The surface this binder covers lies near the N-terminus of a bacterial putative addiction module antidote protein. It is a stretch of short helices and connecting loops, where aromatic and small aliphatic side chains sit among many acidic ones.

The target's sequence is: MMKTTTSLYDVAEHLRTPEDMAAYLEACIEEADGDAVFIAKALGDIARAQGMTQVARDSGLSRESLYRALSGERSPSFDTILKVVTALGLKLSAGVRSEVEVT

The starting design, a 91-residue minibinder that faces the target with its beta strands, is: MVIIYARRGGRWRLRIQVFRRDSSGYAYQEAYYGREFDEIDDLRDAILSIARAHGMNARRVSVLPSKDPEDSEEIRRQKREAARDVLRELQ

Backbone model:
């Protein structure tokens, strides 16, 4: 038996450490292939794991503005994304997209 | 495909998110799976079954075992081995 949604746990439950949050964001950025709305939804998952009220305070956004920005209803500004990433205790960096395979 | 698993409450918890792109190029979530297992081997087999059902190869998956601080070294080893096995089998 498989549920199409997980009422037993959500991804936020798995995001307990900064390392897991960063890995999740990285995977979602790879999946997004430039879709900022998708990246915003991933940031929303991480923000729920840390606490939306605390993230709003740390990002300088009202709780309502934070919720709307990360809801996936529309593309947030890059300024908003930067504020949220910083509030989550993460940083953005750039790397070459090529992959090193070890088999 | 984003694959996440952890050892919680004496069981393995698995979450899989499958994403597709529409004809306009926008990403959307096609499917979401949540399961629990007693054994890591059953979790690994479920990942492989789901990934193959969606036509995924190793380049299309991200395997993210949670790094929970309370995990024993044996649990950490099992997480790493399952991730390696999944990627190897999906080549």
């Amino acid at each position: 038996m498989m549920k199409t949604t997980t009422s037993l746990y959500d991804v936020a439950e798995h995001l307990r450490t900064p390392e897991d949050m960063a890995a999740y964001l990285e995977a979602c950025i790879e999946e997004a292939d430039g879709d900022a709305v998708f990246i915003a939804k991933a940031l929303g998952d991480i923000a729920r794991a840390q606490g939306m009220t605390q993230v709003a305070r740390d990002s300088g956004l009202s709780r309502e503005s934070l919720y709307r920005a990360l809801s996936g209803e529309r593309s947030p500004s890059f300024d908003t994304i930067l504020k949220v990433v910083t509030a989550l205790g993460l940083k953005l960096s750039a790397g070459v997209r090529s992959e090193v395979e070890v088999t | 495909m984003v694959i996440i698993y952890a050892r919680r409450g004496g069981r393995w918890r698995l979450r899989i998110q499958v994403f597709r792109r529409d004809s306009s190029g926008y990403a959307y979530q096609e499917a979401y799976y949540g399961r629990e297992f007693d054994e890591i081997d059953d979790l690994r087999d479920a990942i492989l079954s789901i990934a193959r059902a969606h036509g995924m190869n190793a380049r299309r998956v991200s395997v993210l075992p949670s790094k929970d601080p309370e995990d024993s070294e044996e649990i950490r080893r099992q997480k790493r081995e399952a991730a390696r096995d999944v990627l190897r089998e999906l080549q």

Every structure and outcome here is a computer prediction, and none has been checked at the bench. Each mutant is built on the best design so far, called the reference, and is compared with it.

With R15L, computed binding goes up sharply. On the binder's second strand, Arg15 lies against the target's Tyr9, Asp10 and Val11, while leucine settles on Val11 and His14. A compact nonpolar side chain probably suits the surroundings of that valine better than a long charged one. This mutant becomes the reference.

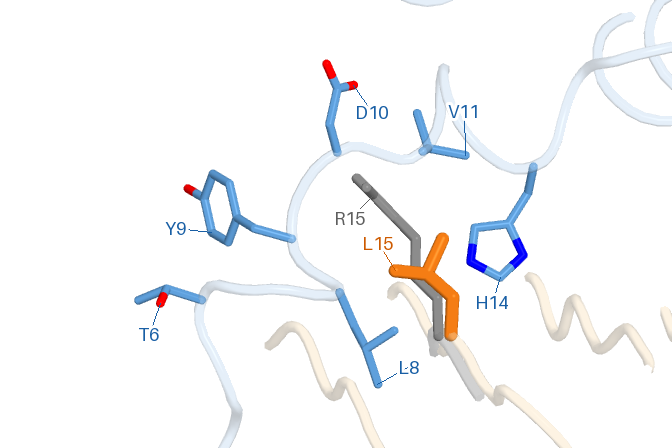
R15L, with the old side chain in gray, the new one in orange, and target residues including Tyr9, Val11 and His14 in blue. Only one of the repeated predictions is pictured each time, with dashes for its possible hydrogen bonds; the text goes by what most predictions agree on, which may be fewer bonds.

R21Y+Y26F+L87P ranks lower. The binder's Arg21, also on the second strand, hydrogen-bonds to the target backbone at Glu31 and Ala32, and tyrosine keeps only the bond to Glu31. Binder position 26 grazes the target's Asp35 either way. Pro87 is off the interface but could disturb the binder's second helix, so the cause is uncertain.

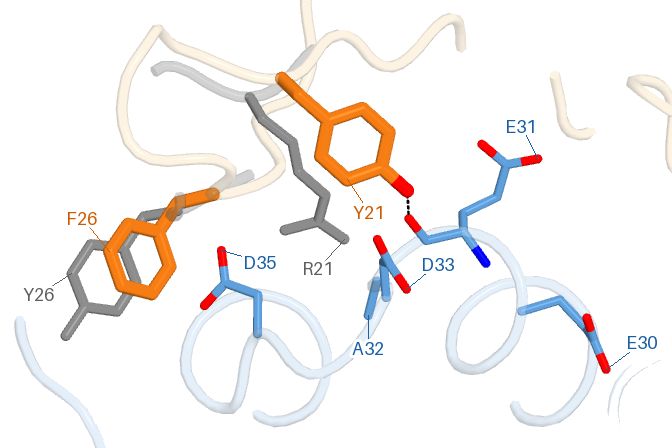
R21Y and Y26F near the target's Glu31, Ala32 and Asp35.

Y32F+E70Y is expected to hurt. Without the hydroxyl, third-strand position 32 still rests on the target's Tyr9 but no longer hydrogen-bonds to the backbone of Tyr9 and Val11. In a binder loop, Glu70 and Asp68 both lose their salt bridges to the target's Arg16. Either substitution could be responsible.

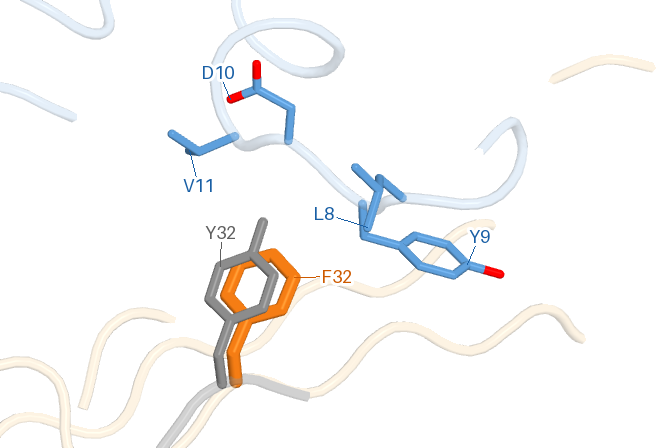
Y32F beside the target's Tyr9, Asp10 and Val11.

The modelled interaction gets weaker with Q17V+S62E, and the binder shifts. Valine cannot make the hydrogen bond from second-strand Gln17 to the target's Tyr24. On the fourth strand, Glu62 keeps serine's contact with the target's Ala27 but brings a negative charge close to its Glu30 and Glu31. Both changes plausibly cost something.

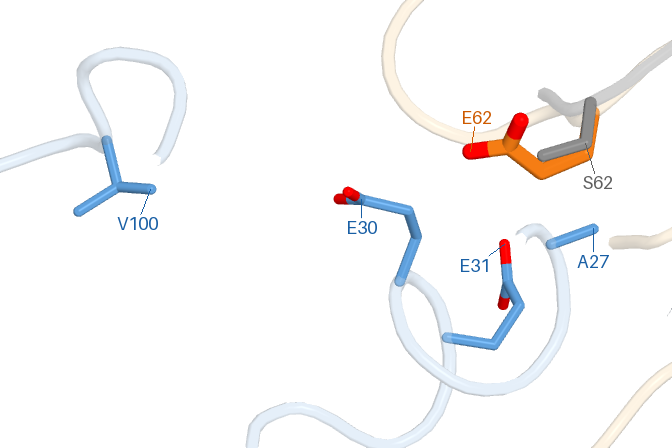
S62E with the target's Ala27, Glu30 and Glu31.

For R21F+L87Y, computed binding goes down. The binder's Phe21 lies against the target's Ala32, Asp35 and Phe38 but gives up arginine's hydrogen bonds to the backbone, while binder position 87 stays off the interface. The new packing may not repay the lost bonds, though the helix substitution could also matter.

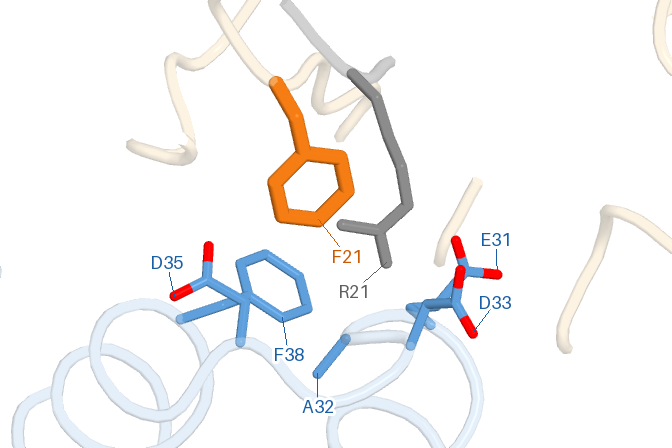
R21F among the target's Ala32, Asp35 and Phe38.

L15W+S66K ranks lower and docks differently. In place of leucine's contacts with the target's Val11 and His14, tryptophan hydrogen-bonds to its Asp20 and leans on its Ala23. Binder loop position 66, previously just brushing the target, forms a salt bridge with the target's Glu26. Tryptophan may simply be too large for the space leucine fills.

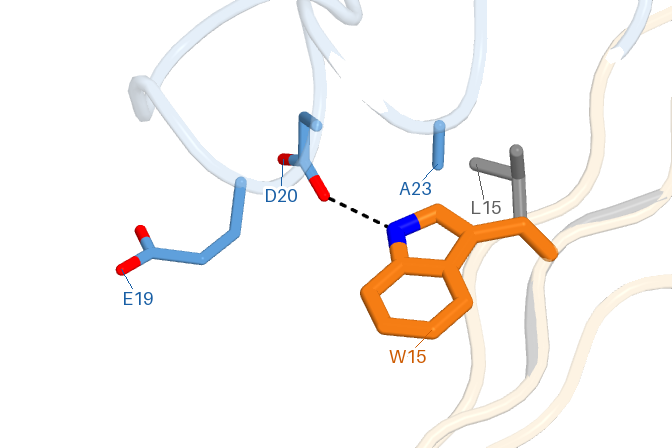
L15W near the target's Glu19, Asp20 and Ala23, with the old binder laid onto the new pose.

I4P+L64Y+R80Y is expected to hurt badly. In the reference, first-strand Ile4 sits on the target's His14 and Tyr24, fourth-strand Leu64 touches the target's Ala23, and the binder's Arg80 makes no lasting contact. The mutant cannot be placed reliably. Proline, which lacks the backbone NH that strands use to pair, is one suspect.

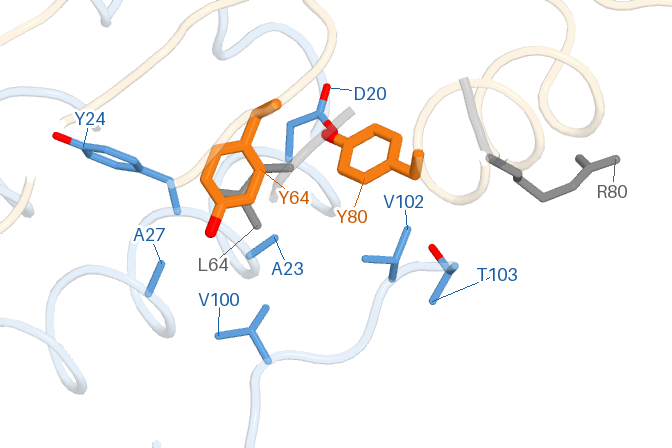
L64Y and R80Y laid onto the reference pose, with target residues including Asp20, Ala23 and Tyr24.

With I4N alone, the modelled interaction gets far weaker, and no dependable binding arrangement emerges. Asparagine is close to isoleucine in size but polar, which suggests that the patch around the target's His14 and Tyr24 needs a hydrophobic partner.

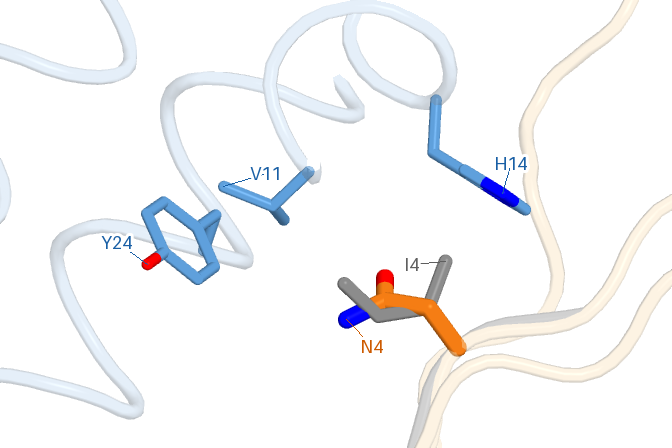
I4N laid onto the reference pose, beside the target's Val11, His14 and Tyr24.

M1K+E36I ranks far lower, with the binder's placement left uncertain. In the reference, the binder's Met1 hydrogen-bonds to the target's Glu31 through its backbone, as lysine also could, and the binder's Glu36 has no consistent partner. The contacts do not explain this result.

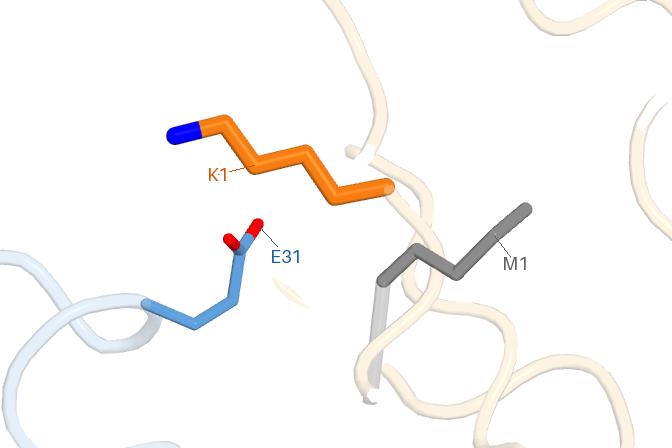
M1K next to the target's Glu31.

K67Q+R80Y leaves computed binding about level. Binder loop position 67 bonds to the target's Asp20 through its backbone, which glutamine preserves, and binder position 80 remains off the interface. The reference still carries only R15L.

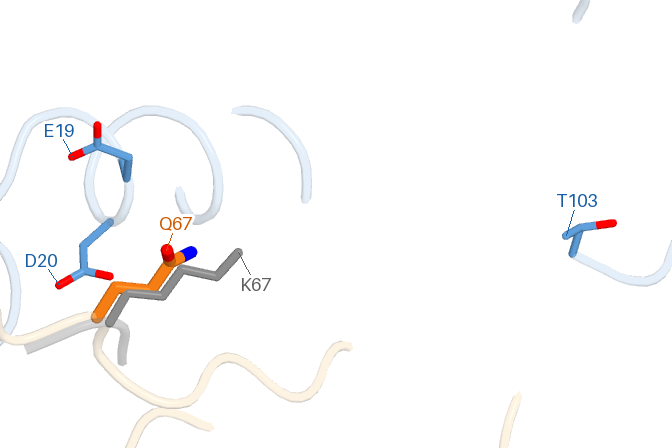
K67Q near the target's Glu19 and Asp20.

V2I+R13N is expected to help. On the first strand, Val2 touches the target's Tyr24, and the slightly longer isoleucine also reaches its Ala27 and Cys28. Second-strand position 13 only skims the target's His14 before and after, so the added packing is the likelier cause. The mutant becomes the reference despite losing the loop's salt bridges to the target's Arg16, which suggests those are dispensable.

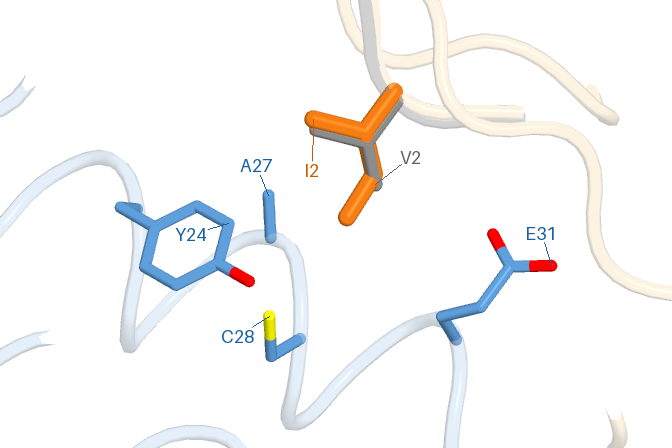
V2I against the target's Tyr24, Ala27, Cys28 and Glu31.

I4L+Y32Q ranks higher and is carried forward. Leucine keeps binder position 4 hydrophobic and on the target's His14, trading Tyr24 for Val11, while the binder's Leu64 takes up contact with that tyrosine. The binder's Gln32 retains packing and a backbone-directed hydrogen bond at the target's Tyr9, but drops the bonds to Asp10 and Val11. Better nonpolar fit may explain the gain, though neither substitution is tested alone.

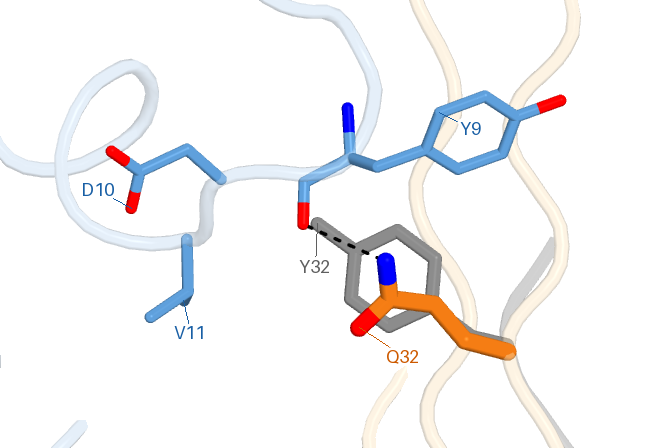
Y32Q beside the target's Tyr9, Asp10 and Val11.

With Y26R, the modelled interaction is essentially unchanged, and the reference stays. Third-strand Tyr26 rests on the target's Asp35, and arginine turns that contact into a salt bridge. A charge pair at a protein surface often gains little, because both partners already interact well with water.

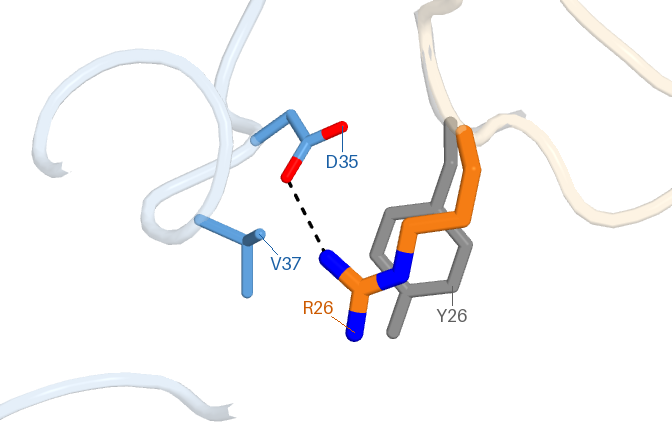
Y26R with the target's Asp35 and Val37.

Computed binding goes up with N13R+Y26R+A27V, which becomes the reference. The binder's Val27 keeps alanine's backbone hydrogen bond to the target's Asp35 and its contact with Phe38, and adds Ala32. The binder's Arg26 pairs with that same aspartate and touches the target's Val37, while position 13 lies on the target's Leu8 either way. Elsewhere, the binder's Arg21 gains a salt bridge to the target's Asp33, and hydrogen bonds to the target backbone at Glu31 and Tyr9 disappear. Since Y26R alone is neutral, valine's packing is a plausible contributor, but the credit belongs to the combination.

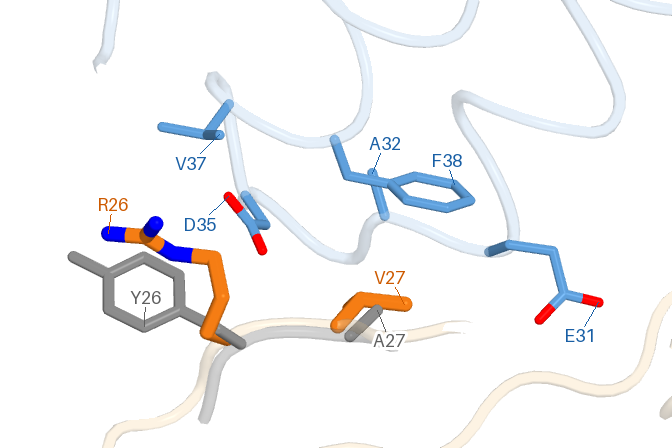
A27V and Y26R among the target's Ala32, Asp35, Val37 and Phe38.

M1F+I2Y+Q17F makes the modelled interaction much weaker. The binder's Tyr2 keeps isoleucine's contacts and extends to the target's Phe38, but Phe1 lets go of the target's Glu31, and Phe17 swaps the hydrogen bond to the target's Tyr24 for contact with its Val11. The binder's Arg21 and Arg26 lose their polar links too, although the salt bridges to the target's Arg16 return. So much aromatic bulk may keep the strands from seating well.

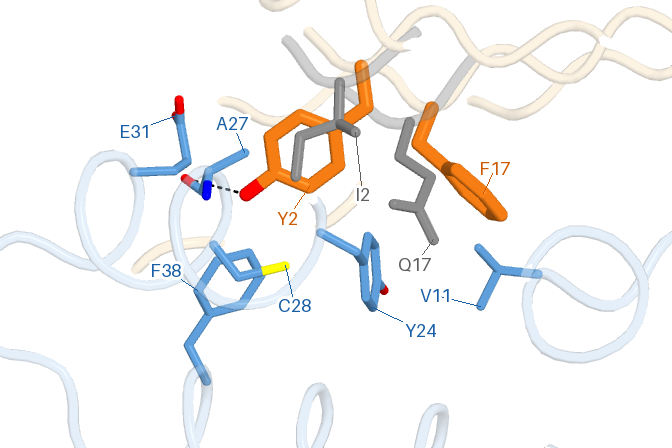
I2Y and Q17F with target residues including Val11, Tyr24, Cys28 and Phe38.

Q32F ranks about the same and is not kept. Both side chains lie on the target's Tyr9, and contacts gained elsewhere, such as the binder's Leu4 on the target's Tyr24, bring no clear benefit. In this setting, binder position 32 seems not to need a polar group.

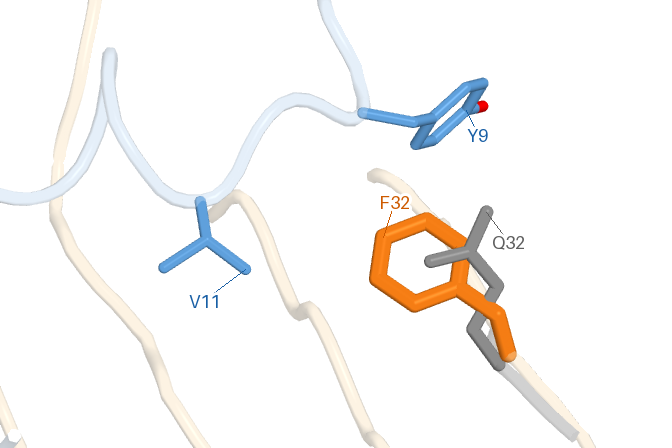
Q32F next to the target's Tyr9 and Val11.

With Y5E+R8Y, computed binding goes down steeply, and the model finds no convincing placement. On the first strand, Tyr5 only grazes the target's His14, whereas Arg8 hydrogen-bonds to the backbone of the target's Glu13 and lies against its Arg16 despite their like charges. Losing that bond could matter, as could unsettling the binder's own sheet.

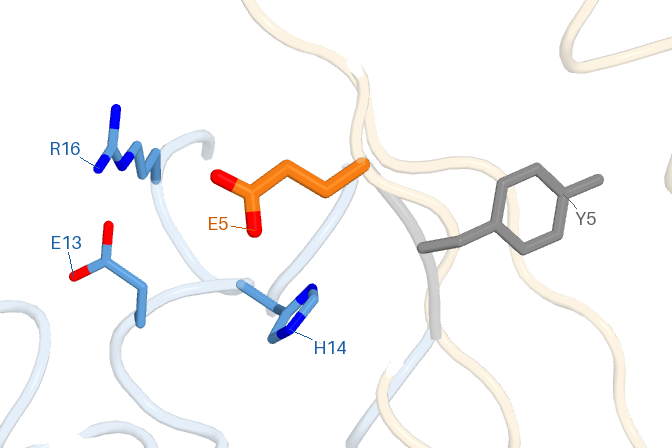
Y5E laid onto the reference pose, near the target's Glu13, His14 and Arg16.

Y5Q+V27R is expected to hurt severely and yields no trustworthy complex. Arginine is probably too long and polar for valine's place against the target's Ala32 and Phe38. However, this mutant also removes the binder's Tyr5, as the previous one does, so that residue may matter more than its faint contact implies.

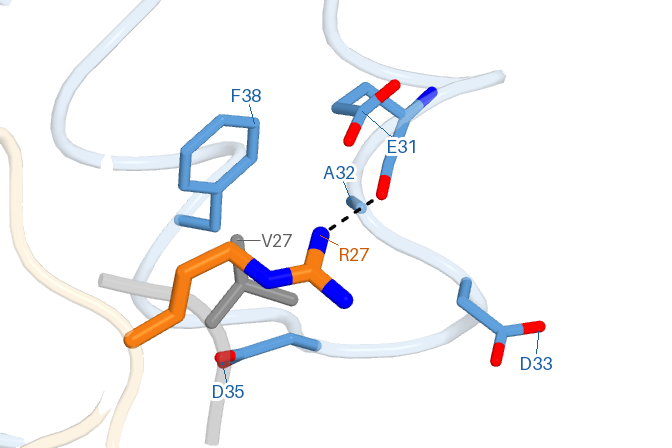
V27R near the target's Ala32, Asp35 and Phe38.

The best design overall carries V2I+I4L+R15L+Y26R+A27V+Y32Q, with position 13 back at its original arginine. It ranks far higher than the start, and its interface is predicted with confidence.

Its sequence is: MIILYARRGGRWRLLIQVFRRDSSGRVYQEAQYGREFDEIDDLRDAILSIARAHGMNARRVSVLPSKDPEDSEEIRRQKREAARDVLRELQ

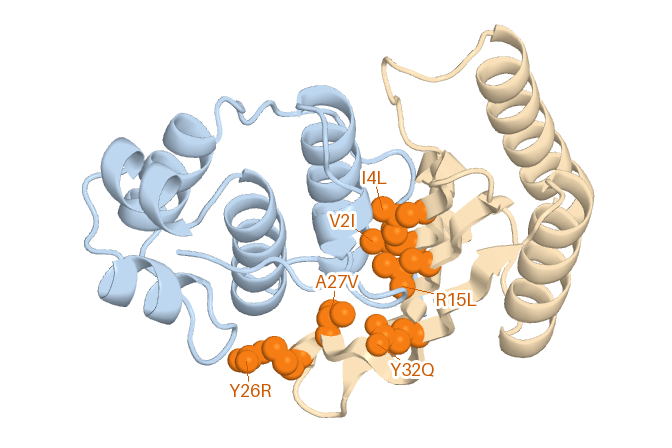
The final complex, with the target in pale blue, the binder in pale orange, and side chains that differ from the start as orange spheres.

Against this target, the predictions favor medium-sized aliphatic side chains along the binder's strands. The clearest cases are Leu15 and a hydrophobic residue at position 4, both on the target's Val11 and His14. Combined substitutions also support Ile2 against the target's Tyr24, Ala27 and Cys28, and Val27 against its Ala32 and Phe38. Around that core, the favored designs keep polar partners: Gln17 for the target's Tyr24, and Arg21 for its backbone near Ala32. Binder positions 26, 32 and 67 are more tolerant, and an added salt bridge does not by itself promise better predicted binding.

The predictions argue against a polar residue at binder position 4 and arginine at 15. More tentatively, since these changes come in groups, they disfavor proline in a strand or helix, large aromatics at binder positions 2, 15, 17 and 21, arginine at 27, an acid facing the target's Glu30 and Glu31, and replacing the binder's Met1, Tyr5 or Arg8.